The target is a nucleoside triphosphate pyrophosphatase from Candidatus Gottesmanbacteria, possibly a single domain of it: MKLILASASEGRKKLLSLFKIPFKAIPSIINEEEIMGKTPLETLQLRAKKKGEDIAKRIDSTSYLILSADSGAIVGNELIGKPKNHDDAKRILQKLSGTTHEFITAIYAVTRDKAWETYEKTFVTFRKLSDNDIRHYLSITDYTQYAGGYALFASPQDFVIKTEGSLSNVIGLPLEKIVPILKENKLVQ

The starting design is a 63-residue minibinder: MIDVEQIQEAMRSLEGFFDRLLEERRASSSSRSSSSSKSLADELDDYIDELAEEMDREERRRR

Here is the predicted structure of the unmutated complex.
């Protein structure tokens, strides 16, 4: 059975590597930002599914397991995406400042014969951010390369002060949700 | 083949590490004049590498 990770994420690749199972990382070529559901969770679920389905159409094998994921921070009813410009990046940080928000990773997995859908949620708390904190972060970070969510944690200023729930979920691949799928497919004992 | 308990142990270790890291930084932020230069993401990345290496060492010992 060929294991495929439908992602280019370094965090996801590192976490999957802990299983010590050979796999290939093959990112999907779909325009996921055009895919929208009725809710933030549904959007993440649909994007994960479409990424996995795209790879399934391209694979030239009958014995495979494809894992795909989509992650994001959710504040109120807004799924935090890539900042559109500098002002949008500032708005996002101001919205996250001093709040506890949800970080969700939706998982899609598919073989020739079966599909799985699941997700994990972790609560993440940011400290209050001053205007100087925000200006400094935006001056040293290429925010145009990162969707919202985990990439915002790459600041040396330590924005995150607490997490409640799965940490592997915040990194981008909730191992707690992956294990049952791998076990069902006899990739772990 | 990796068993589920090895993964669960690695996950607990990672979570314990991160909880200690946040506690340490919160205490430092409230009582010191300077901040850490290494991001939380970088700390996690380095720790995951350490976990992977420890798991490799354990696997070699079991062979």
């Amino acid at each position: 059975m060929k294991l495929i990770l439908a992602s280019a994420s370094e965090g996801r690749k590192k976490l999957l590597s802990l299983f010590k199972i050979p796999f290939k990382a093959i990112p999907s070529i779909i325009n996921e930002e055009e895919i929208m559901g009725k809710t933030p969770l549904e959007t993440l679920q649909l994007r994960a599914k479409k990424k996995g389905e795209d790879i399934a159409k391209r694979i030239d094998s009958t014995s495979y397991l494809i894992l795909s994921a989509d992650s994001g921070a959710i504040v109120g009813n807004e799924l935090i995406g890539k900042p559109k410009n500098h002002d949008d990046a500032k708005r996002i940080l101001q919205k996250l400042s001093g709040t506890t928000h949800e970080f969700i990773t939706a998982i899609y997995a598919v073989t020739r014969d079966k599909a799985w859908e699941t997700y994990e949620k972790t609560f993440v708390t940011f400290r209050k951010l001053s205007d100087n904190d925000i200006r400094h972060y935006l001056s040293i970070t290429d925010y145009t390369q990162y969707a919202g969510g985990y990439a915002l944690f790459a600041s040396p200023q330590d924005f995150v002060i607490k997490t409640e729930g799965s940490l592997s979920n915040v990194i981008g691949l909730p191992l707690e949700k992956i294990v049952p799928i791998l076990k069902e497919n006899k990739l772990v004992q | 083949m990796i068993d589920v308990e090895q993964i669960q142990e690695a996950m607990r270790s990672l979570e314990g590490f991160f909880d200690r890291l946040l506690e340490e930084r919160r205490a430092s932020s409230s009582s010191r004049s300077s901040s850490s230069s290494k991001s939380l993401a970088d700390e996690l990345d380095d720790y995951i590498d350490e976990l992977a290496e420890e798991m490799d060492r354990e696997e070699r010992r079991r062979r």

The site is a largely hydrophobic surface that includes target Leu18, Phe19, Phe153, Leu167, Leu175 and Val179, with charged Lys14, Lys20, Asp158 and Glu176 among them. The binder lays two helices across it, and its first residues pair with the backbone of target Gln189. Every structure and outcome here comes from calculation, and none from a binding experiment.

## Mutant 1: positions 39, 40 and 45

With threonine in place of Ser39, glutamate in place of Leu40 and glutamine in place of Asp45, predicted affinity falls sharply. Thr39 loses target Ala154, which Glu40 now touches, and Gln45 trades a salt bridge to target Lys14 for a hydrogen bond. The pose shifts, pulling the first helix off target Leu18 and Leu167. A charge beside hydrophobic surface and a lost ion pair could both contribute.

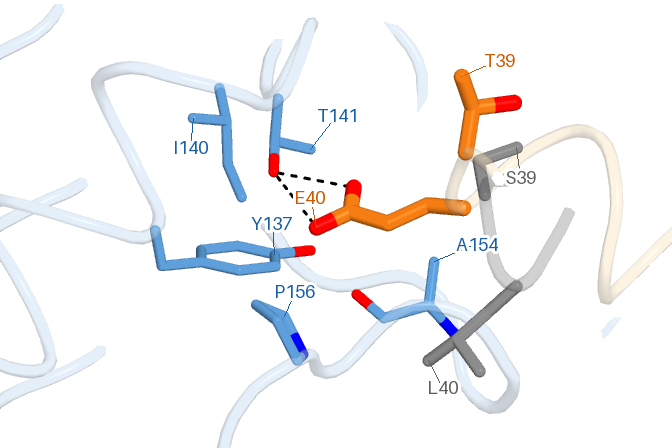
Glu40 and Thr39 (orange) and the old side chains (gray, overlaid on the new pose) near target Ala154 and Pro156 (blue). Here and below, any dashes link polar atoms that lie close in one sampled model; the text goes by what most predictions agree on, which may be fewer bonds.

## Mutant 2: positions 29, 55 and 59

Arginine in place of Ser29, isoleucine in place of Met55 and leucine in place of Glu59 together outperform the start in silico. Ile55 keeps target Leu18 and adds Lys20, against which Leu59 also settles. Lysine's long hydrocarbon stem plausibly suits such nonpolar neighbors. Arg29 reaches target Arg127, despite their like charges. No single substitution can be credited, and all three enter the working design.

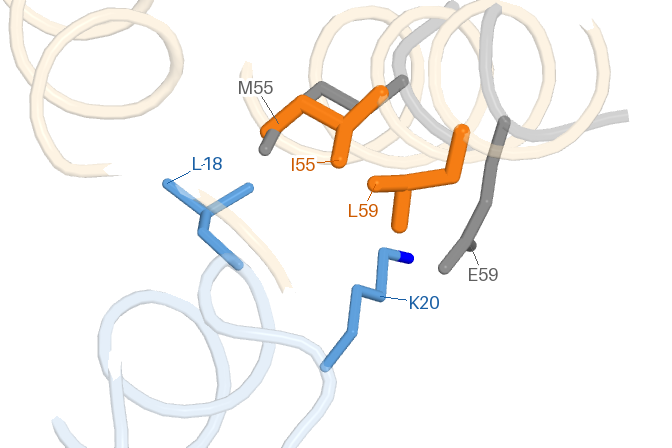
Ile55 and Leu59 beside target Leu18 and Lys20.

## Mutant 3: positions 39, 40 and 41

The calculation strongly disfavors glutamate in place of Ser39, isoleucine in place of Leu40 and leucine in place of Ala41. Binder residues 40 and 41 both lose their packing and backbone hydrogen bonds with target Phe153. Glu39 makes no lasting contact, and binder Arg25 loses its salt bridge to target Asp158. The start of the second helix appears to have come unseated.

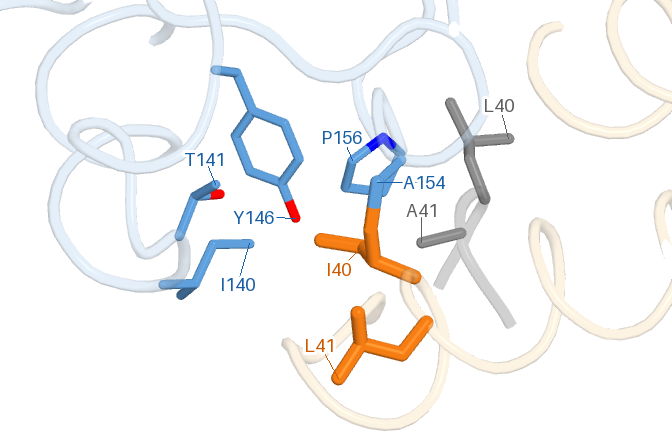
Ile40 and Leu41 near target Tyr146 and Ala154, with the old binder overlaid on the new pose.

## Mutant 4: positions 2, 34 and 41

Valine in place of Ile2, proline in place of Ser34 and leucine in place of Ala41 leave predicted binding essentially unchanged. Val2 preserves the hold on target Phe19 and Gln189, while Pro34 stays clear of the target. Leu41 now keeps the backbone bond to target Phe153, so it seems unlikely to explain the previous loss alone.

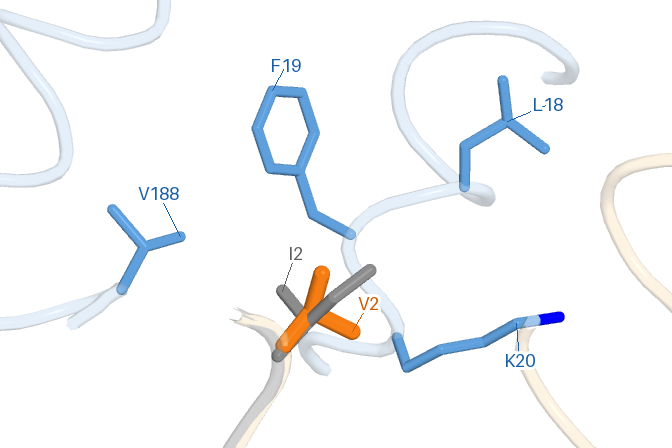
Val2 near target Phe19, Lys20 and Val188.

## Mutant 5: positions 2, 4 and 25

Given valine in place of Ile2, leucine in place of Val4 and methionine in place of Arg25, the design is far inferior by the score. Binder residues 2 and 4 both lose their backbone bonds to target Gln189. Neutral Met25 cannot form the salt bridge to target Asp158, though binder Arg29 takes it over. Since Val2 was tolerated before, suspicion falls on the other substitutions.

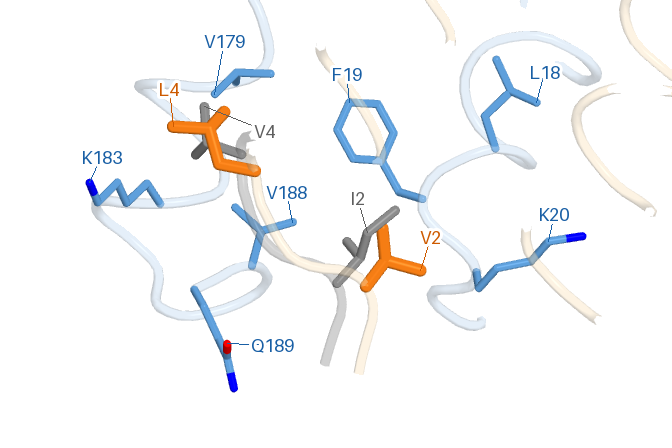
Val2 and Leu4 near target Phe19, Val179 and Gln189.

## Mutant 6: positions 1, 4 and 56

Predicted binding is greatly reduced by glutamine in place of Met1, tryptophan in place of Val4 and lysine in place of Asp56. Gln1 gives up target Leu187 and Val188. Trp4 reaches target Lys183 but loses the backbone bond to Gln189, again suggesting little room for bulk here. Lys56 replaces a salt bridge to target Lys20 with a like charge.

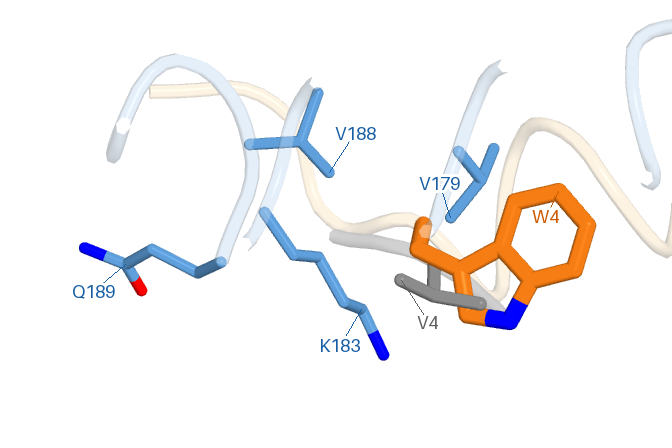
Trp4 among target Val179, Lys183, Val188 and Gln189.

## Mutant 7: positions 2, 41 and 45

Predicted affinity rises with valine in place of Ile2, leucine in place of Ala41 and tyrosine in place of Asp45. Tyr45 sacrifices the salt bridge to target Lys14, but lies against Glu10, Gly11 and Lys14 and hydrogen-bonds to the Gly11 backbone. Glycine's lack of a side chain may leave room for the ring. Val2 and Leu41 keep their backbone bonds and gave no gain alongside Pro34, making Tyr45 the likeliest contributor. This becomes the working design.

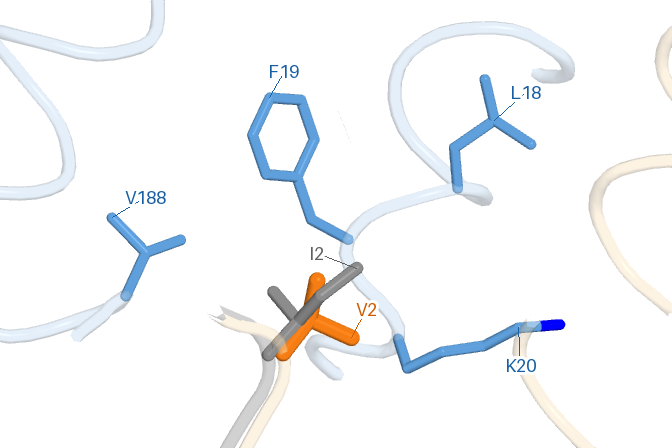
Val2 beside target Leu18, Phe19, Lys20 and Val188.

## Mutant 8: positions 15, 27 and 37

Glutamine in place of Glu15, aspartate in place of Ala27 and glutamate in place of Ser37 score level with the working design. Gln15 removes a like charge near target Glu176 but loosens contact with Leu167, effects that may cancel. Asp27 stays away from the target, and Glu37 only grazes its Pro156.

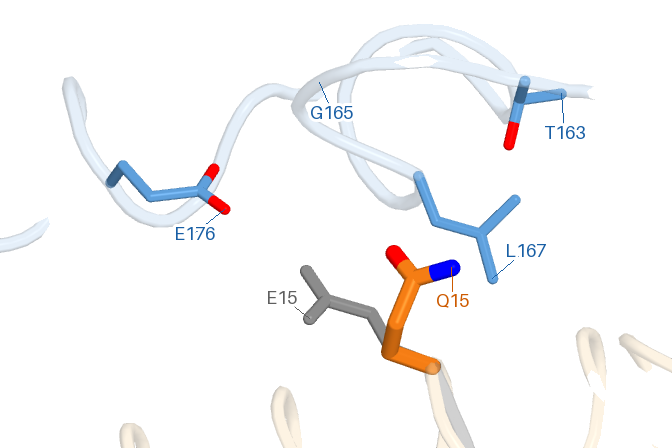
Gln15 near target Thr163, Gly165, Leu167 and Glu176.

## Mutant 9: positions 15, 19 and 42

With glutamine in place of Glu15 and glutamate in place of both Asp19 and Asp42, predicted affinity holds steady. Gln15 again only brushes target Leu167. The other substitutions conserve charge outside the interface, where little effect is expected.

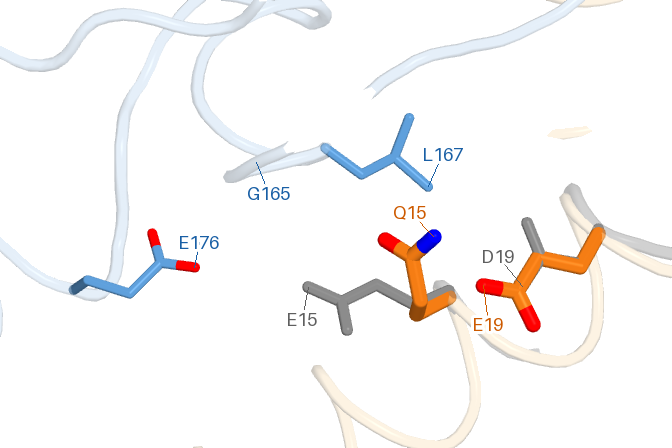
Gln15 and Glu19, with target Gly165, Leu167 and Glu176.

## Mutant 10: positions 3, 8 and 26

The calculation is indifferent to threonine in place of Asp3, aspartate in place of Gln8 and alanine in place of Arg26. Thr3 rests more lightly on target Gln189, and binder positions 8 and 26 have no lasting partner before or after.

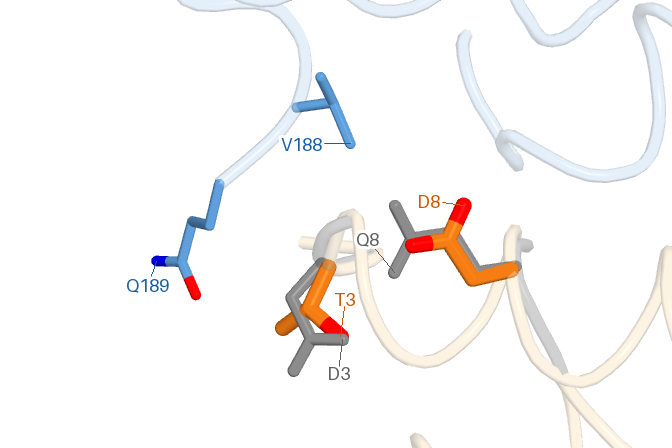
Thr3 and Asp8, with target Val188 and Gln189.

## Mutant 11: positions 3, 11 and 15

Threonine in place of Asp3, leucine in place of Met11 and glutamine in place of Glu15 leave predicted binding about the same. Leu11 keeps target Leu175 and adds Glu176, apparently an adequate exchange of one hydrophobic side chain for another. Thr3 maintains contact with target Gln189, and Gln15 remains peripheral.

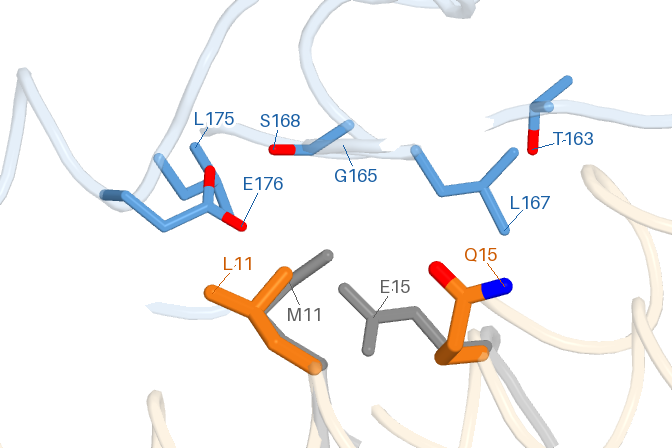
Leu11 and Gln15 near target Leu167, Leu175 and Glu176.

## Mutant 12: positions 3, 15 and 47

A mutant with threonine in place of Asp3, arginine in place of Glu15 and histidine in place of Tyr47 ties in silico. Arg15 hydrogen-bonds to target Thr163 and the Gly165 backbone, yet no gain follows, perhaps because these bonds merely replace ones to water. Thr3 skims the target's end, and His47 has no steady partner.

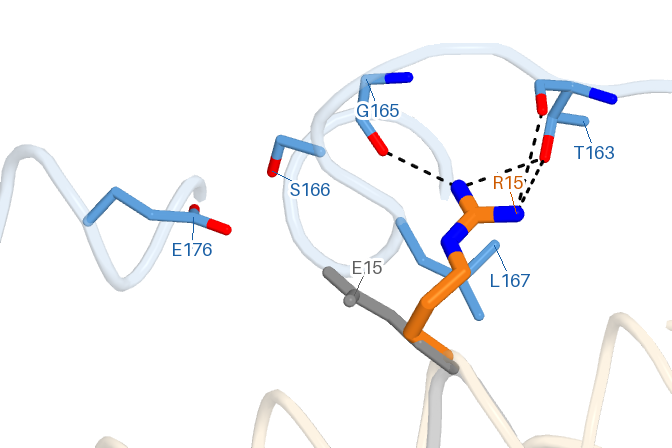
Arg15 beside target Thr163, Gly165 and Leu167.

## Mutant 13: positions 11, 15 and 42

Proline in place of Met11, glutamine in place of Glu15 and glutamate in place of Asp42 underperform in silico. Pro11 still meets target Leu175, so the contacts offer little explanation. Gln15 and Glu42 were tolerated together earlier, which points to proline: lacking a backbone amide hydrogen, it probably strains the first helix.

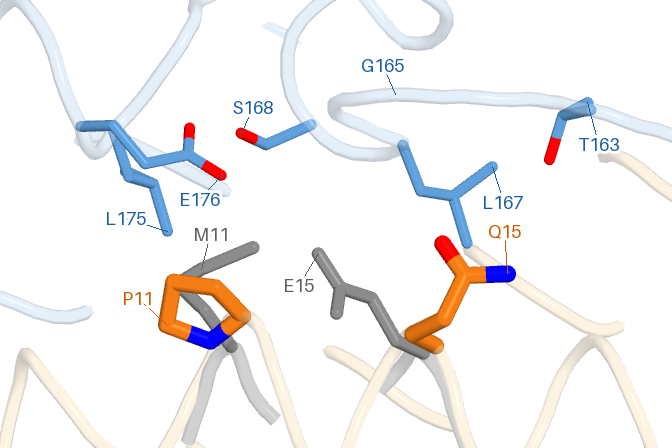
Pro11 and Gln15 near target Leu167, Leu175 and Glu176.

## Mutant 14: positions 1, 4 and 56

Predicted affinity is about unchanged with leucine in place of Met1, threonine in place of Val4 and glutamine in place of Asp56. Leu1 retains target Leu187. Thr4, shaped like valine, keeps both target Val179 and the backbone bond to Gln189. Gln56 drops the salt bridge to target Lys20, which therefore looks dispensable.

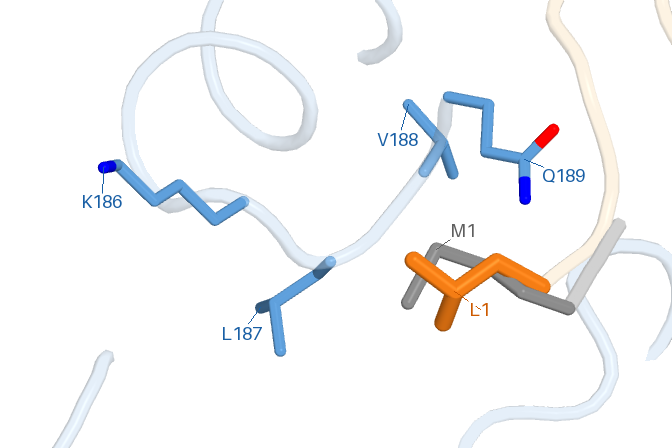
Leu1 beside target Leu187, Val188 and Gln189.

## Mutant 15: positions 18, 22 and 55

Histidine in place of Phe18, isoleucine in place of Leu22 and methionine in place of Ile55 are disfavored by the calculation. Smaller, more polar His18 keeps target Leu167 but loses Phe153 and Thr163. Ile22 still touches target Ile161, while Met55 loses target Lys20. Binder Val2 also loses its backbone bond, and Arg25 cedes target Asp158 to Arg29. Thinner hydrophobic packing is a plausible cause.

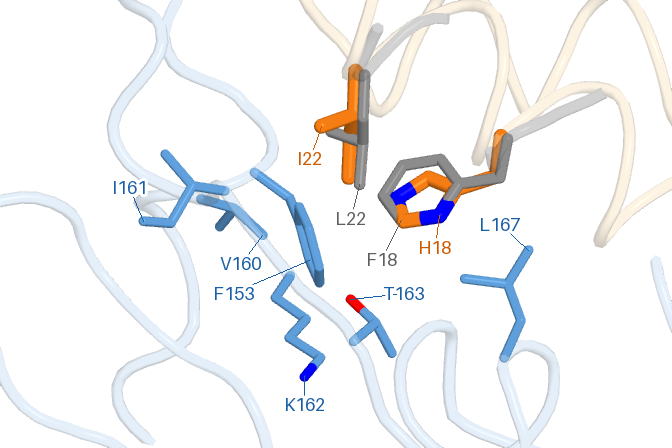
His18 and Ile22 near target Phe153, Ile161, Thr163 and Leu167.

## The final design

The best design by the calculation is mutant 7, carrying Val2, Arg29, Leu41, Tyr45, Ile55 and Leu59: MVDVEQIQEAMRSLEGFFDRLLEERRASRSSRSSSSSKSLLDELYDYIDELAEEIDRELRRRR

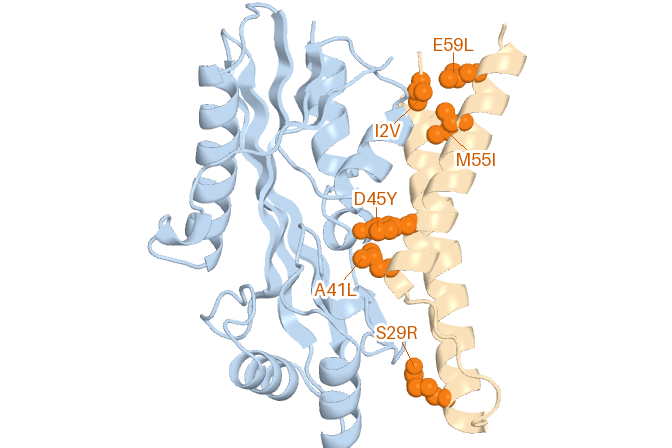
The final complex, with the target pale blue, the binder pale orange and side chains that differ from the start as orange spheres.

## What this target wants

The predictions favor a hydrophobic core, with binder Ile7, Met11, Leu14, Phe18, Leu44 and Ile48 covering the surface around target Leu18, Phe19, Leu167 and Leu175. Leucine also serves at position 11. They favor tyrosine at 45 over target Gly11, and nonpolar residues at 55 and 59 along target Lys20.

Backbone bonds also appear to matter. Valine or threonine at binder position 4 preserves pairing with target Gln189, and keeping Ser39 and Leu40 accompanies a hold on target Phe153. Binder Arg25 complements target Asp158, while position 15 accepts varied polar side chains.

The predictions argue against larger residues at 4, proline at 11, histidine at 18, lysine at 56 and changing 39 and 40 together, although each was tried only alongside other substitutions.